Substitutions in a minibinder against a bacterial DUF1788 protein

The target is a bacterial DUF1788 domain-containing protein, and the sequence used here may be one domain of it. The site is a mostly helical surface with adjoining loops and strands, where aromatic and aliphatic side chains lie among charged ones. All structures and binding outcomes here are computed, not measured.

Target sequence: MNFETDHQEKFQNLAVALAEENRDNIRIEANGGNSILFVYPPKDELKYIEKAKEKYPNAEFIDVREALVEFIDSIGWEDFKDYYKGYQTEPENIFRDSDDEEKLESLIIGKIKKAINEEKLPFLIHTGALFGTEIENIHIVENPEVMKFGIPLVVFYPADIQPDGQIKYLGFKPASKYRCKLVK

Starting minibinder, 92 residues: GPESLSEALDTIDDFFSAIRQQVGAFSPPSSGDSDIDYESLPPDVRELVRIKRERFIGAIEEALAEAEDEEDRERIQELLDEEREQQEEDFG

A model of the two together, with the target as the first chain:
């Protein structure tokens, strides 16, 4: 698998999927959803993100890592640290035990909504950072607001595609069936 | 005094700014983000990242234990070995 030869086809397929004449097809292929799952090898993530920023300079890139830091800031580091240490066997509960207004999921959805209100394509990147938070890609992709927006969400999905066609999220985890159009 | 309080508030802002500059530390290590200087992180942040990394490795171990296909087990084992090696390199 070679980034230099593979990325051109993947981005061409993404461009076709995002073309305005093809946007209604997203909902058909996504069984009613309005998101694209853009699949690339985990080891090439930074190269795919860099190329995406070159090809879509007016898109809104929503970095899950930055959302996570903002969430920690909203709780306060000392409180977050105390909760996280107290949940050593289930540390992900801190991300769900906060007030609804401060949930990590709500923060991410708010960033997507802001991008849509500004009429920008939202690109959700570094989605592997959700691992360990109990917030999964399905929670975002199948969020009722995300499904209803007039602009599709592009989800950067780091995964390996096995010879038998199986998609292994982060290289090991069987991919869920999402209401998304798959671009691989 | 008042200068002491102002200096304390500035130190707190510098701390969160340093965390934001190192957002890549919260990505799984297999994402290809290799530029993180883990020793430069505040100790409490580094410990949080280390715990997240341990849980990620634990999930790979669980996938290995559940794998039924020998070829799949070999791929998962190879990934696990790589992640364990990277963790030793990053956190000692």
């Amino acid at each position: 698998m070679n980034f230099e030869t593979d990325h051109q086809e993947k981005f061409q397929n993404l461009a076709v999927a995002l073309a305005e004449e093809n946007r209604d097809n997203i909902r058909i292929e996504a069984n009613g959803g309005n998101s694209i799952l853009f699949v690339y090898p985990p080891k090439d993530e930074l190269k795919y993100i860099e190329k995406a920023k070159e090809k879509y300079p007016n898109a809104e890139f929503i970095d899950v890592r930055e959302a996570l830091v903002e969430f920690i800031d909203s709780i306060g580091w000392e409180d977050f640290k105390d909760y996280y240490k107290g949940y050593q066997t289930e540390p992900e509960n801190i991300f769900r035990d906060s007030d609804d207004e401060e949930k990590l999921e709500s923060l991410i959805i708010g960033k997507i909504k802001k991008a849509i209100n500004e009429e920008k394509l939202p690109f959700l990147i570094h989605t592997g950072a959700l691992f360990g938070t109990e917030i999964e890609n399905i929670h975002i992709v199948e969020n009722p607001e995300v499904m209803k927006f007039g602009i599709p969400l592009v989800v950067f999905y780091p995964a390996d595609i096995q010879p038998d066609g199986q998609i292994k999220y982060l290289g090991f985890k069987p991919a869920s069936k999402y209401r998304c159009k798959l671009v691989k | 005094g008042p200068e002491s309080l102002s200096e304390a508030l500035d130190t707190i802002d510098d701390f969160f700014s340093a965390i934001r500059q190192q957002v890549g530390a919260f990505s799984p290590p297999s994402s290809g983000d290799s530029d993180i200087d883990y020793e430069s992180l505040p100790p409490d942040v580094r410990e949080l990242v280390r715990i997240k990394r341990e849980r990620f490795i634990g999930a790979i171990e669980e996938a290995l234990a559940e794998a039924e296909d020998e070829e799949d087990r070999e791929r998962i084992q190879e990934l696990l070995d790589e992640e364990r090696e990277q963790q030793e390199e990053d956190f000692g």

At the start, the binder's helix 2 lies against target Arg65, Val69, Asp73 and Trp77. Helix 3 runs from target Trp77 past Tyr84 to Phe131 and Phe172, and helix 4 reaches target Gln162 and Lys168. Each design is made from the running best, initially this starting sequence, and compared with it.

Asp44Ile, in binder helix 3, reduces predicted binding. The aspartate rests against target Trp77 and Lys81 and forms a salt bridge with the lysine. Isoleucine cannot pair with that charge, which may be the cost, but the variant cannot be placed reliably on the target, so its contacts are unknown.

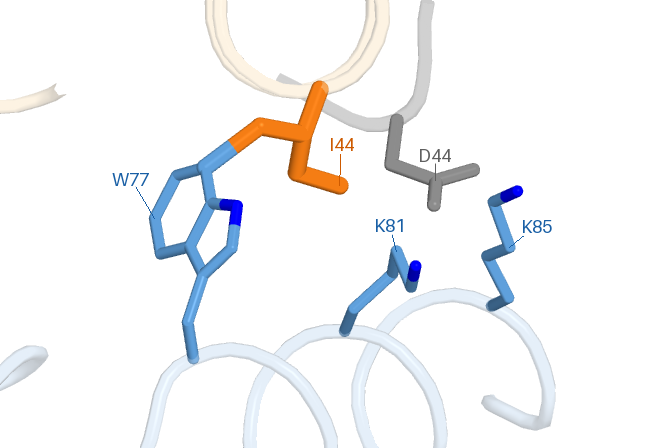
Asp44Ile near target Trp77, Lys81 and Lys85, with the old side chain gray, the new one orange and target residues blue. The close-ups each come from a single predicted structure, whose polar contacts are dashed; the discussion ignores those that don't recur across predictions.

Asp44Leu is also predicted to bind worse. Again the model gives no trustworthy arrangement of the complex. Two differently shaped hydrocarbons faring alike suggests that the missing carboxylate matters more than the branching.

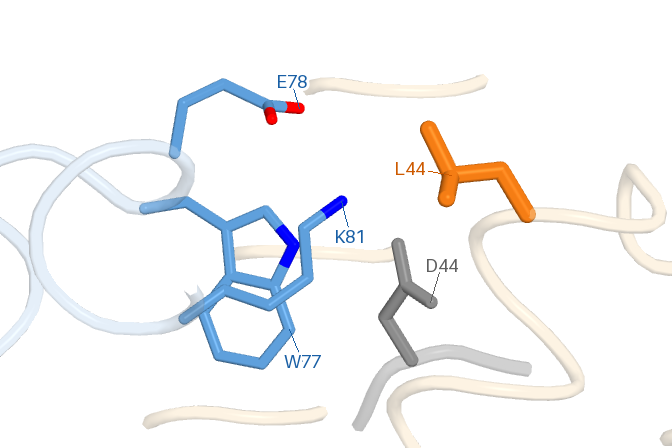
Asp44Leu laid onto the earlier design's pose, with target Trp77, Glu78 and Lys81.

Leu48Gly, a turn further along helix 3, is expected to reduce affinity. The leucine nestles against target Trp77, Phe80 and Tyr84. Glycine offers these rings no side chain and tends to destabilize helices. Either effect could contribute, though the variant's placement is too uncertain to tell.

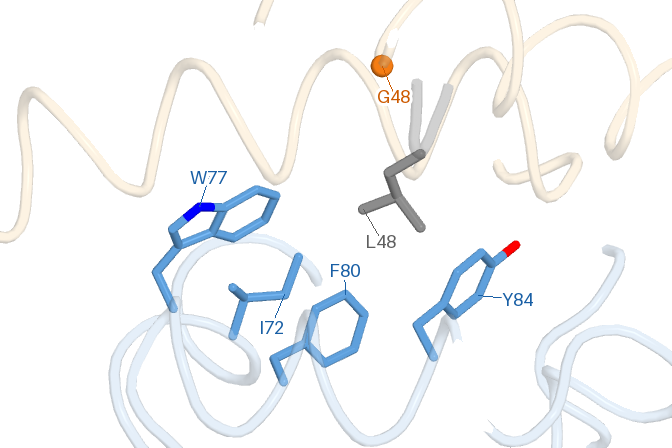
Leu48Gly laid onto the earlier design's pose, with target Ile72, Trp77, Phe80 and Tyr84.

With Phe15Pro in helix 2, predicted binding is improved, and this design becomes the running best. The phenylalanine touches target Trp77, whereas the proline has no consistent partner. The binder shifts, and its Leu5 now meets target Val69 and Ile72 and makes a backbone hydrogen bond to Asp73. Meanwhile, binder Phe16 and Arg20 let go of target Asp73, and binder Ile19 leaves target Val69. Proline often disrupts helices, so the benefit probably comes indirectly, through this rearrangement.

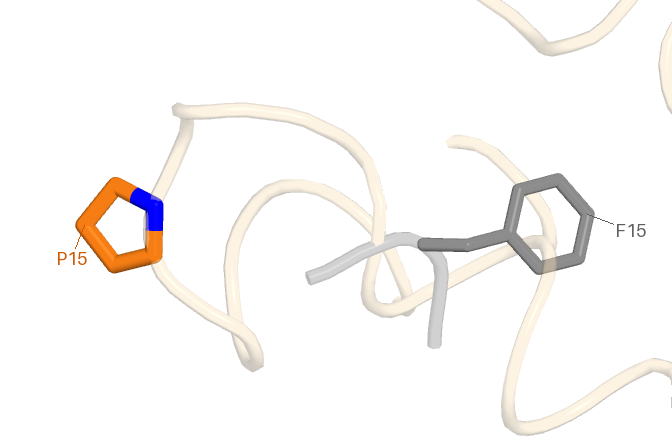
Phe15Pro, with the old binder laid onto the new pose.

Val45Leu + Ala59Val, both in helix 3, is predicted to bind worse and is set aside. Position 45 loses its contact with target Trp77, while valine at 59 meets target Phe131 and Phe172 just as alanine does. The lost contact or the extra bulk at 59 could be responsible, and this pair cannot separate them.

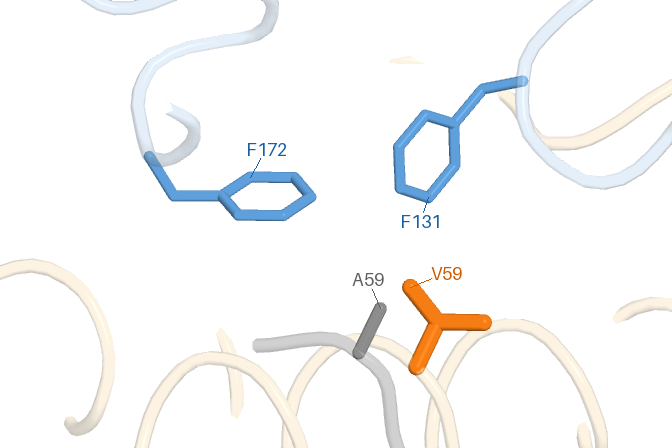
Ala59Val with target Phe131 and Phe172.

Phe16Lys + Ser30Phe is expected to enhance affinity, and both substitutions carry forward. In this pose, neither residue at position 16 of helix 2 holds a target contact. In the following loop, Ser30 has a backbone hydrogen bond to the backbone of target Lys43, whereas Phe30 lies against target Pro42 and Leu170. The new hydrophobic contact may help, as may replacing an unengaged aromatic with a soluble lysine, but neither is tested alone. Binder Phe26 also picks up target Val69.

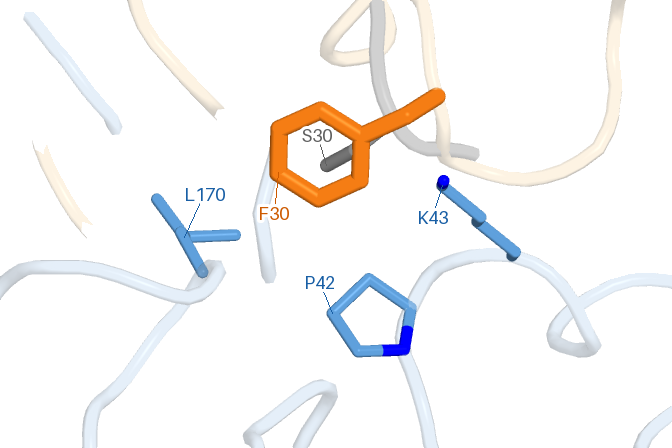
Ser30Phe with target Pro42, Lys43 and Leu170.

Ile19Val, in helix 2, leaves predicted binding essentially unchanged and is not kept. Neither side chain engages the target consistently in this pose, so trimming a carbon plausibly matters little. Binder Phe26 loses target Val69 without an evident penalty.

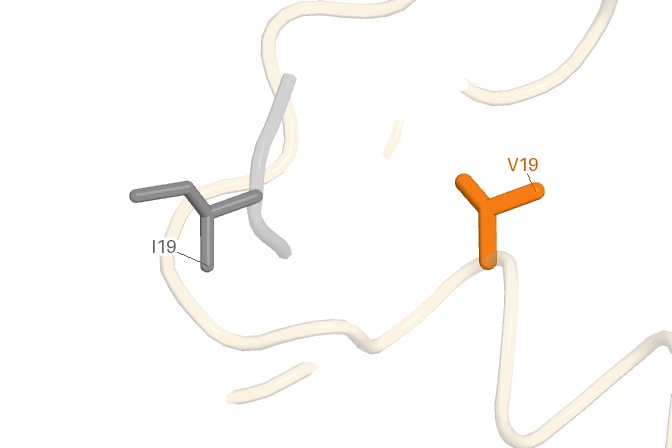
Ile19Val, with the old binder laid onto the new pose.

Asp33Asn + Ile60Val is predicted to bind about as well as the running best, which stays in place. In the loop, Asp33 only grazes target Leu46, while the asparagine rests against target Lys43. In helix 3, valine at 60 preserves the isoleucine's contact with target Phe172, suggesting that a smaller hydrophobic residue can serve there.

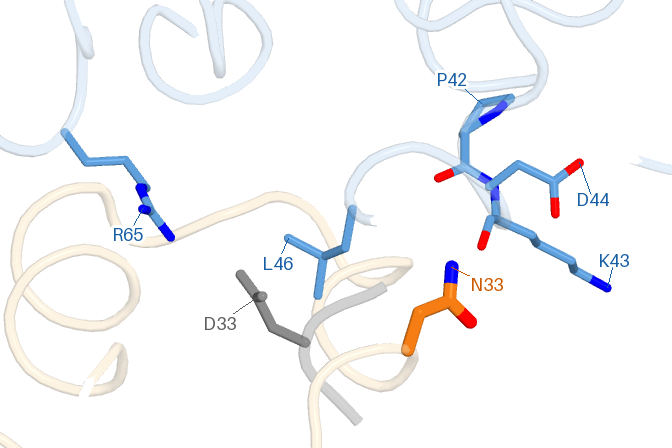
Asp33Asn with target Pro42, Lys43, Asp44, Leu46 and Arg65.

Pro2Ile, near the binder's N terminus, makes no appreciable difference to predicted binding and is dropped. The proline brushes target Trp77 and Glu78, and isoleucine makes fuller contact with the tryptophan. Binder Val23 gains a backbone hydrogen bond to target Arg65, but binder Ser6 loses its hydrogen bond to target Asp73, so the changes may cancel.

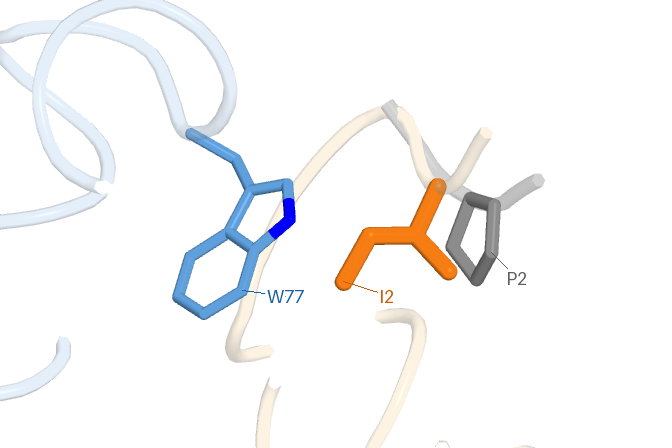
Pro2Ile with target Trp77.

With Ala59Gly, predicted binding is again unchanged, and alanine stays. Removing the methyl group leaves only glancing contact with target Phe131 and Phe172, and binder Lys52 loses its hydrogen bond to the backbone of target Phe131. The contacts do not explain why these losses are tolerated.

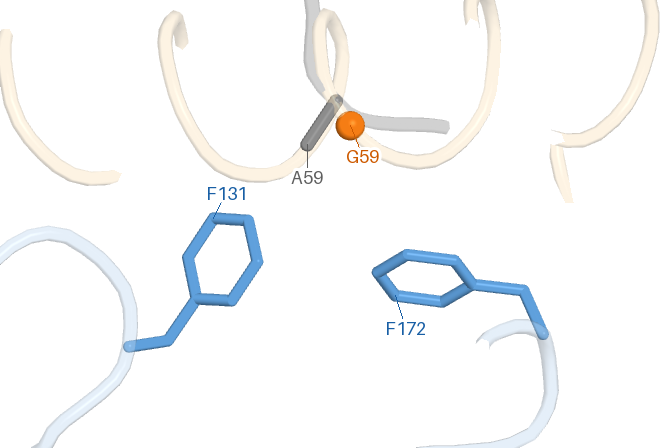
Ala59Gly with target Phe131 and Phe172.

Gln22Phe, in helix 2, is predicted to bind better and becomes the running best. The glutamine has no lasting contact, but the phenylalanine sits among target Ile72, Trp77, Phe80 and Tyr84. An aromatic ring suits this largely nonpolar patch, and covering it is the likely source of the gain. The binder also shifts. Its Leu5 gives up target Val69, Ile72 and Asp73, its Lys16 forms a salt bridge with that aspartate, and its Ala18 meets target Trp77.

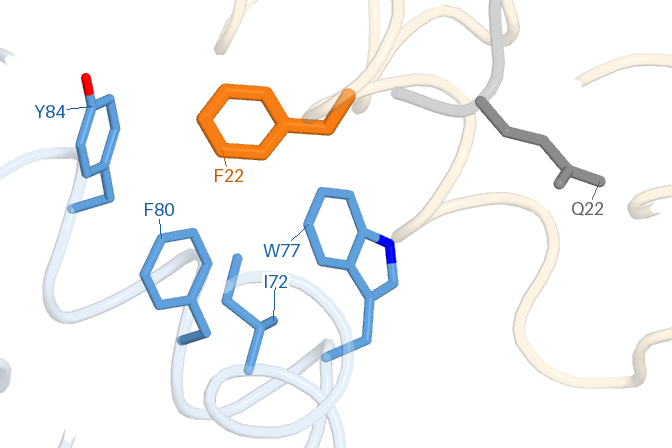
Gln22Phe with target Ile72, Trp77, Phe80 and Tyr84, the old binder laid onto the new pose.

Ile19Val, repeated on this background, leaves expected affinity about the same, so isoleucine is retained. This time Ile19 is in the interface, touching target Val69, Ile72, Asp73 and Trp77. Valine keeps the hydrophobic partners and drops Asp73, which may be why it suffices. Elsewhere, binder Lys16 also parts from target Asp73, and binder Val45 gains target Trp77.

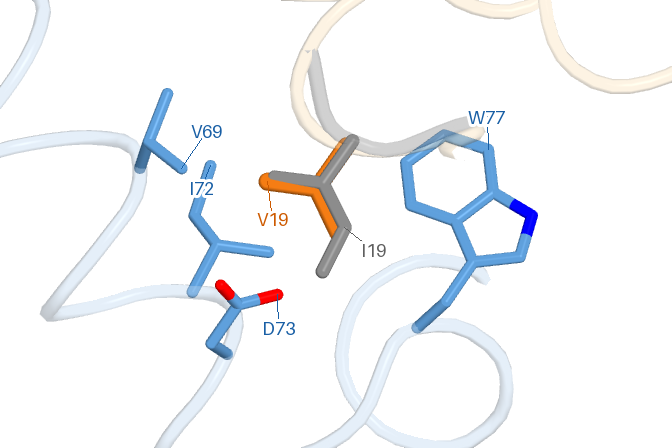
Ile19Val with target Val69, Ile72, Asp73 and Trp77.

Predicted binding is reduced by Ile60Asp in helix 3. Both residues contact target Phe172, but a carboxylate is costly to strip of water and gets little in return from a phenyl ring. That reading fits the earlier tolerance of valine here. Binder Arg75 also stops resting against target Gln162.

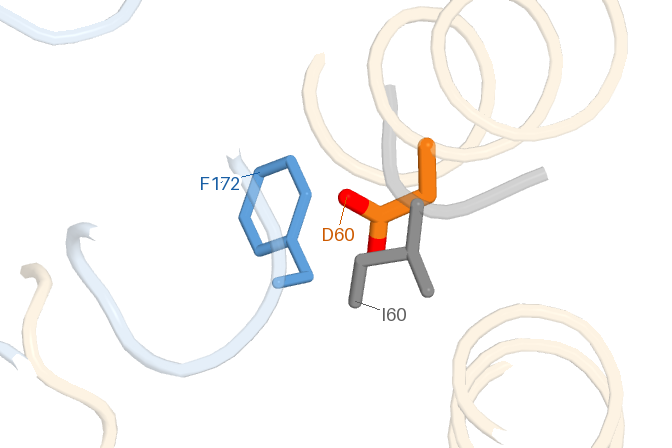
Ile60Asp with target Phe172.

Arg55Phe, also in helix 3, is expected to reduce affinity. In the running best, the arginine lies along target Tyr84 and Phe131 and hydrogen bonds to the tyrosine's backbone. Phenylalanine cannot make that bond and instead meets target Pro91 and Gly132, apparently a poor exchange. Binder Val45 gains target Trp77, while binder Lys16 loses its salt bridge.

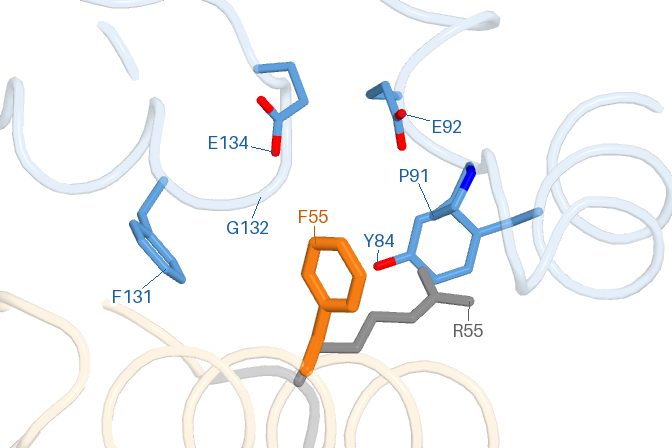
Arg55Phe with target Tyr84, Pro91, Glu92, Phe131, Gly132 and Glu134.

The design with Arg20Leu, in helix 2, is predicted to bind far worse. The arginine forms a salt bridge with target Glu66 and leans on Val69, whereas leucine only skims target Leu46 and Arg65. The binder shifts, returning its Leu5 to target Val69, Ile72 and Asp73, while its Lys16 and Ala18 lose target Asp73 and Trp77, respectively. The arginine's charge and reach therefore seem to help hold helix 2 in its current position.

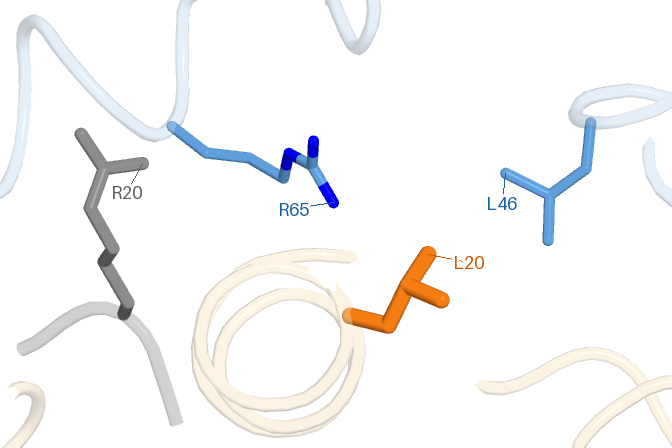
Arg20Leu with target Leu46 and Arg65, the old binder laid onto the new pose.

Asp44Trp, back in helix 3, reduces predicted binding. Here the aspartate hydrogen bonds to target Trp77 and pairs with Lys81, although it sits near the like charge of target Glu78. Tryptophan removes that repulsion and lies against target Lys81 and Lys85, but gives up both polar bonds. Binder Pro28 also loses target Gly128, and binder Leu48 loses target Lys85. Together with isoleucine and leucine, this suggests that hydrophobic bulk does not replace the carboxylate.

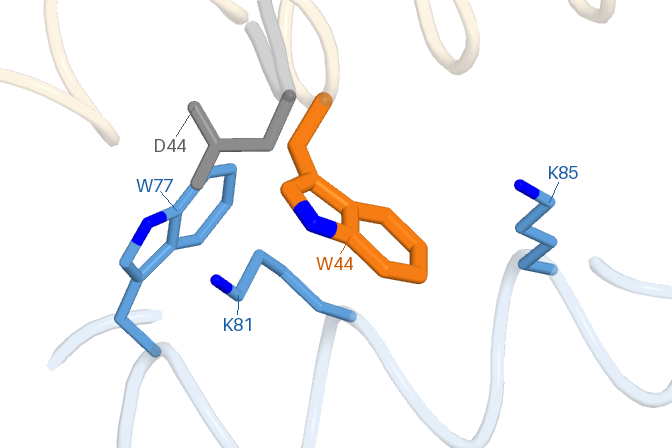
Asp44Trp with target Trp77, Lys81 and Lys85.

With Gly24Leu + Phe30Pro, made on the Gln22Phe design, predicted binding is improved, and both are kept. In helix 2, leucine reaches target Arg65 where glycine has no regular contact, and it is also the better helix former. Binder Phe30 is by now disengaged from the target, and so is the proline, though it might stiffen the loop. Either substitution could account for the gain, which comes despite binder Lys16 losing its salt bridge with target Asp73.

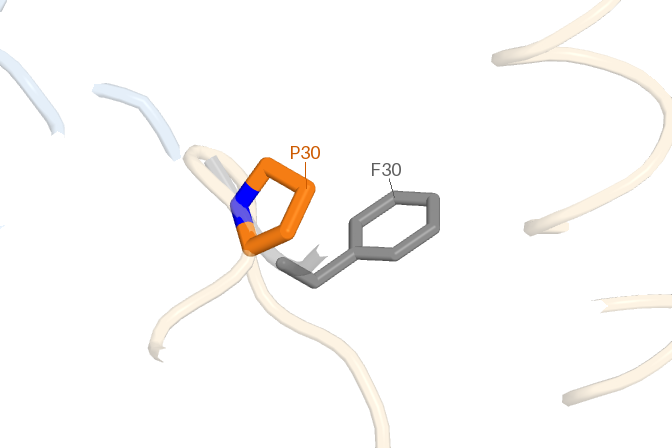
Close-up of Phe30Pro.

That design is the best overall, with a confidently modelled interface and far better predicted binding than the start. It carries Phe15Pro + Phe16Lys + Gln22Phe + Gly24Leu + Ser30Pro.

Final sequence: GPESLSEALDTIDDPKSAIRQFVLAFSPPPSGDSDIDYESLPPDVRELVRIKRERFIGAIEEALAEAEDEEDRERIQELLDEEREQQEEDFG

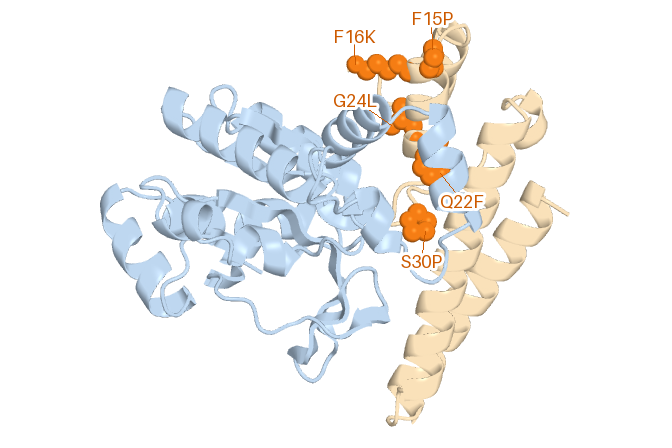
The whole final complex, with the target pale blue, the binder pale orange and side chains that differ from the start as orange spheres.

The predictions favor a binder that covers target Ile72, Trp77, Phe80 and Tyr84 with hydrophobic side chains: an aromatic at binder position 22, leucine at 48, and isoleucine or valine at 19. A second patch, target Phe131 and Phe172, takes binder Phe56, a small residue at 59 and an aliphatic one at 60. Binder Val23, Pro28 and Pro29 add further nonpolar contact in the final model, although, like Phe56, they are never substituted.

Around these patches, the predictions favor specific polar partners: binder Arg20 for target Glu66, binder Asp44 for target Lys81 and Trp77, and binder Arg55 for the backbone of target Tyr84. They disfavor hydrophobic replacements at those positions, above all at 20, as well as glycine at 48, aspartate at 60 and the pair Val45Leu + Ala59Val. The prolines at 15 and 30 make no consistent target contact, so treat them as features of this scaffold, and recheck each position's role whenever the modelled pose moves.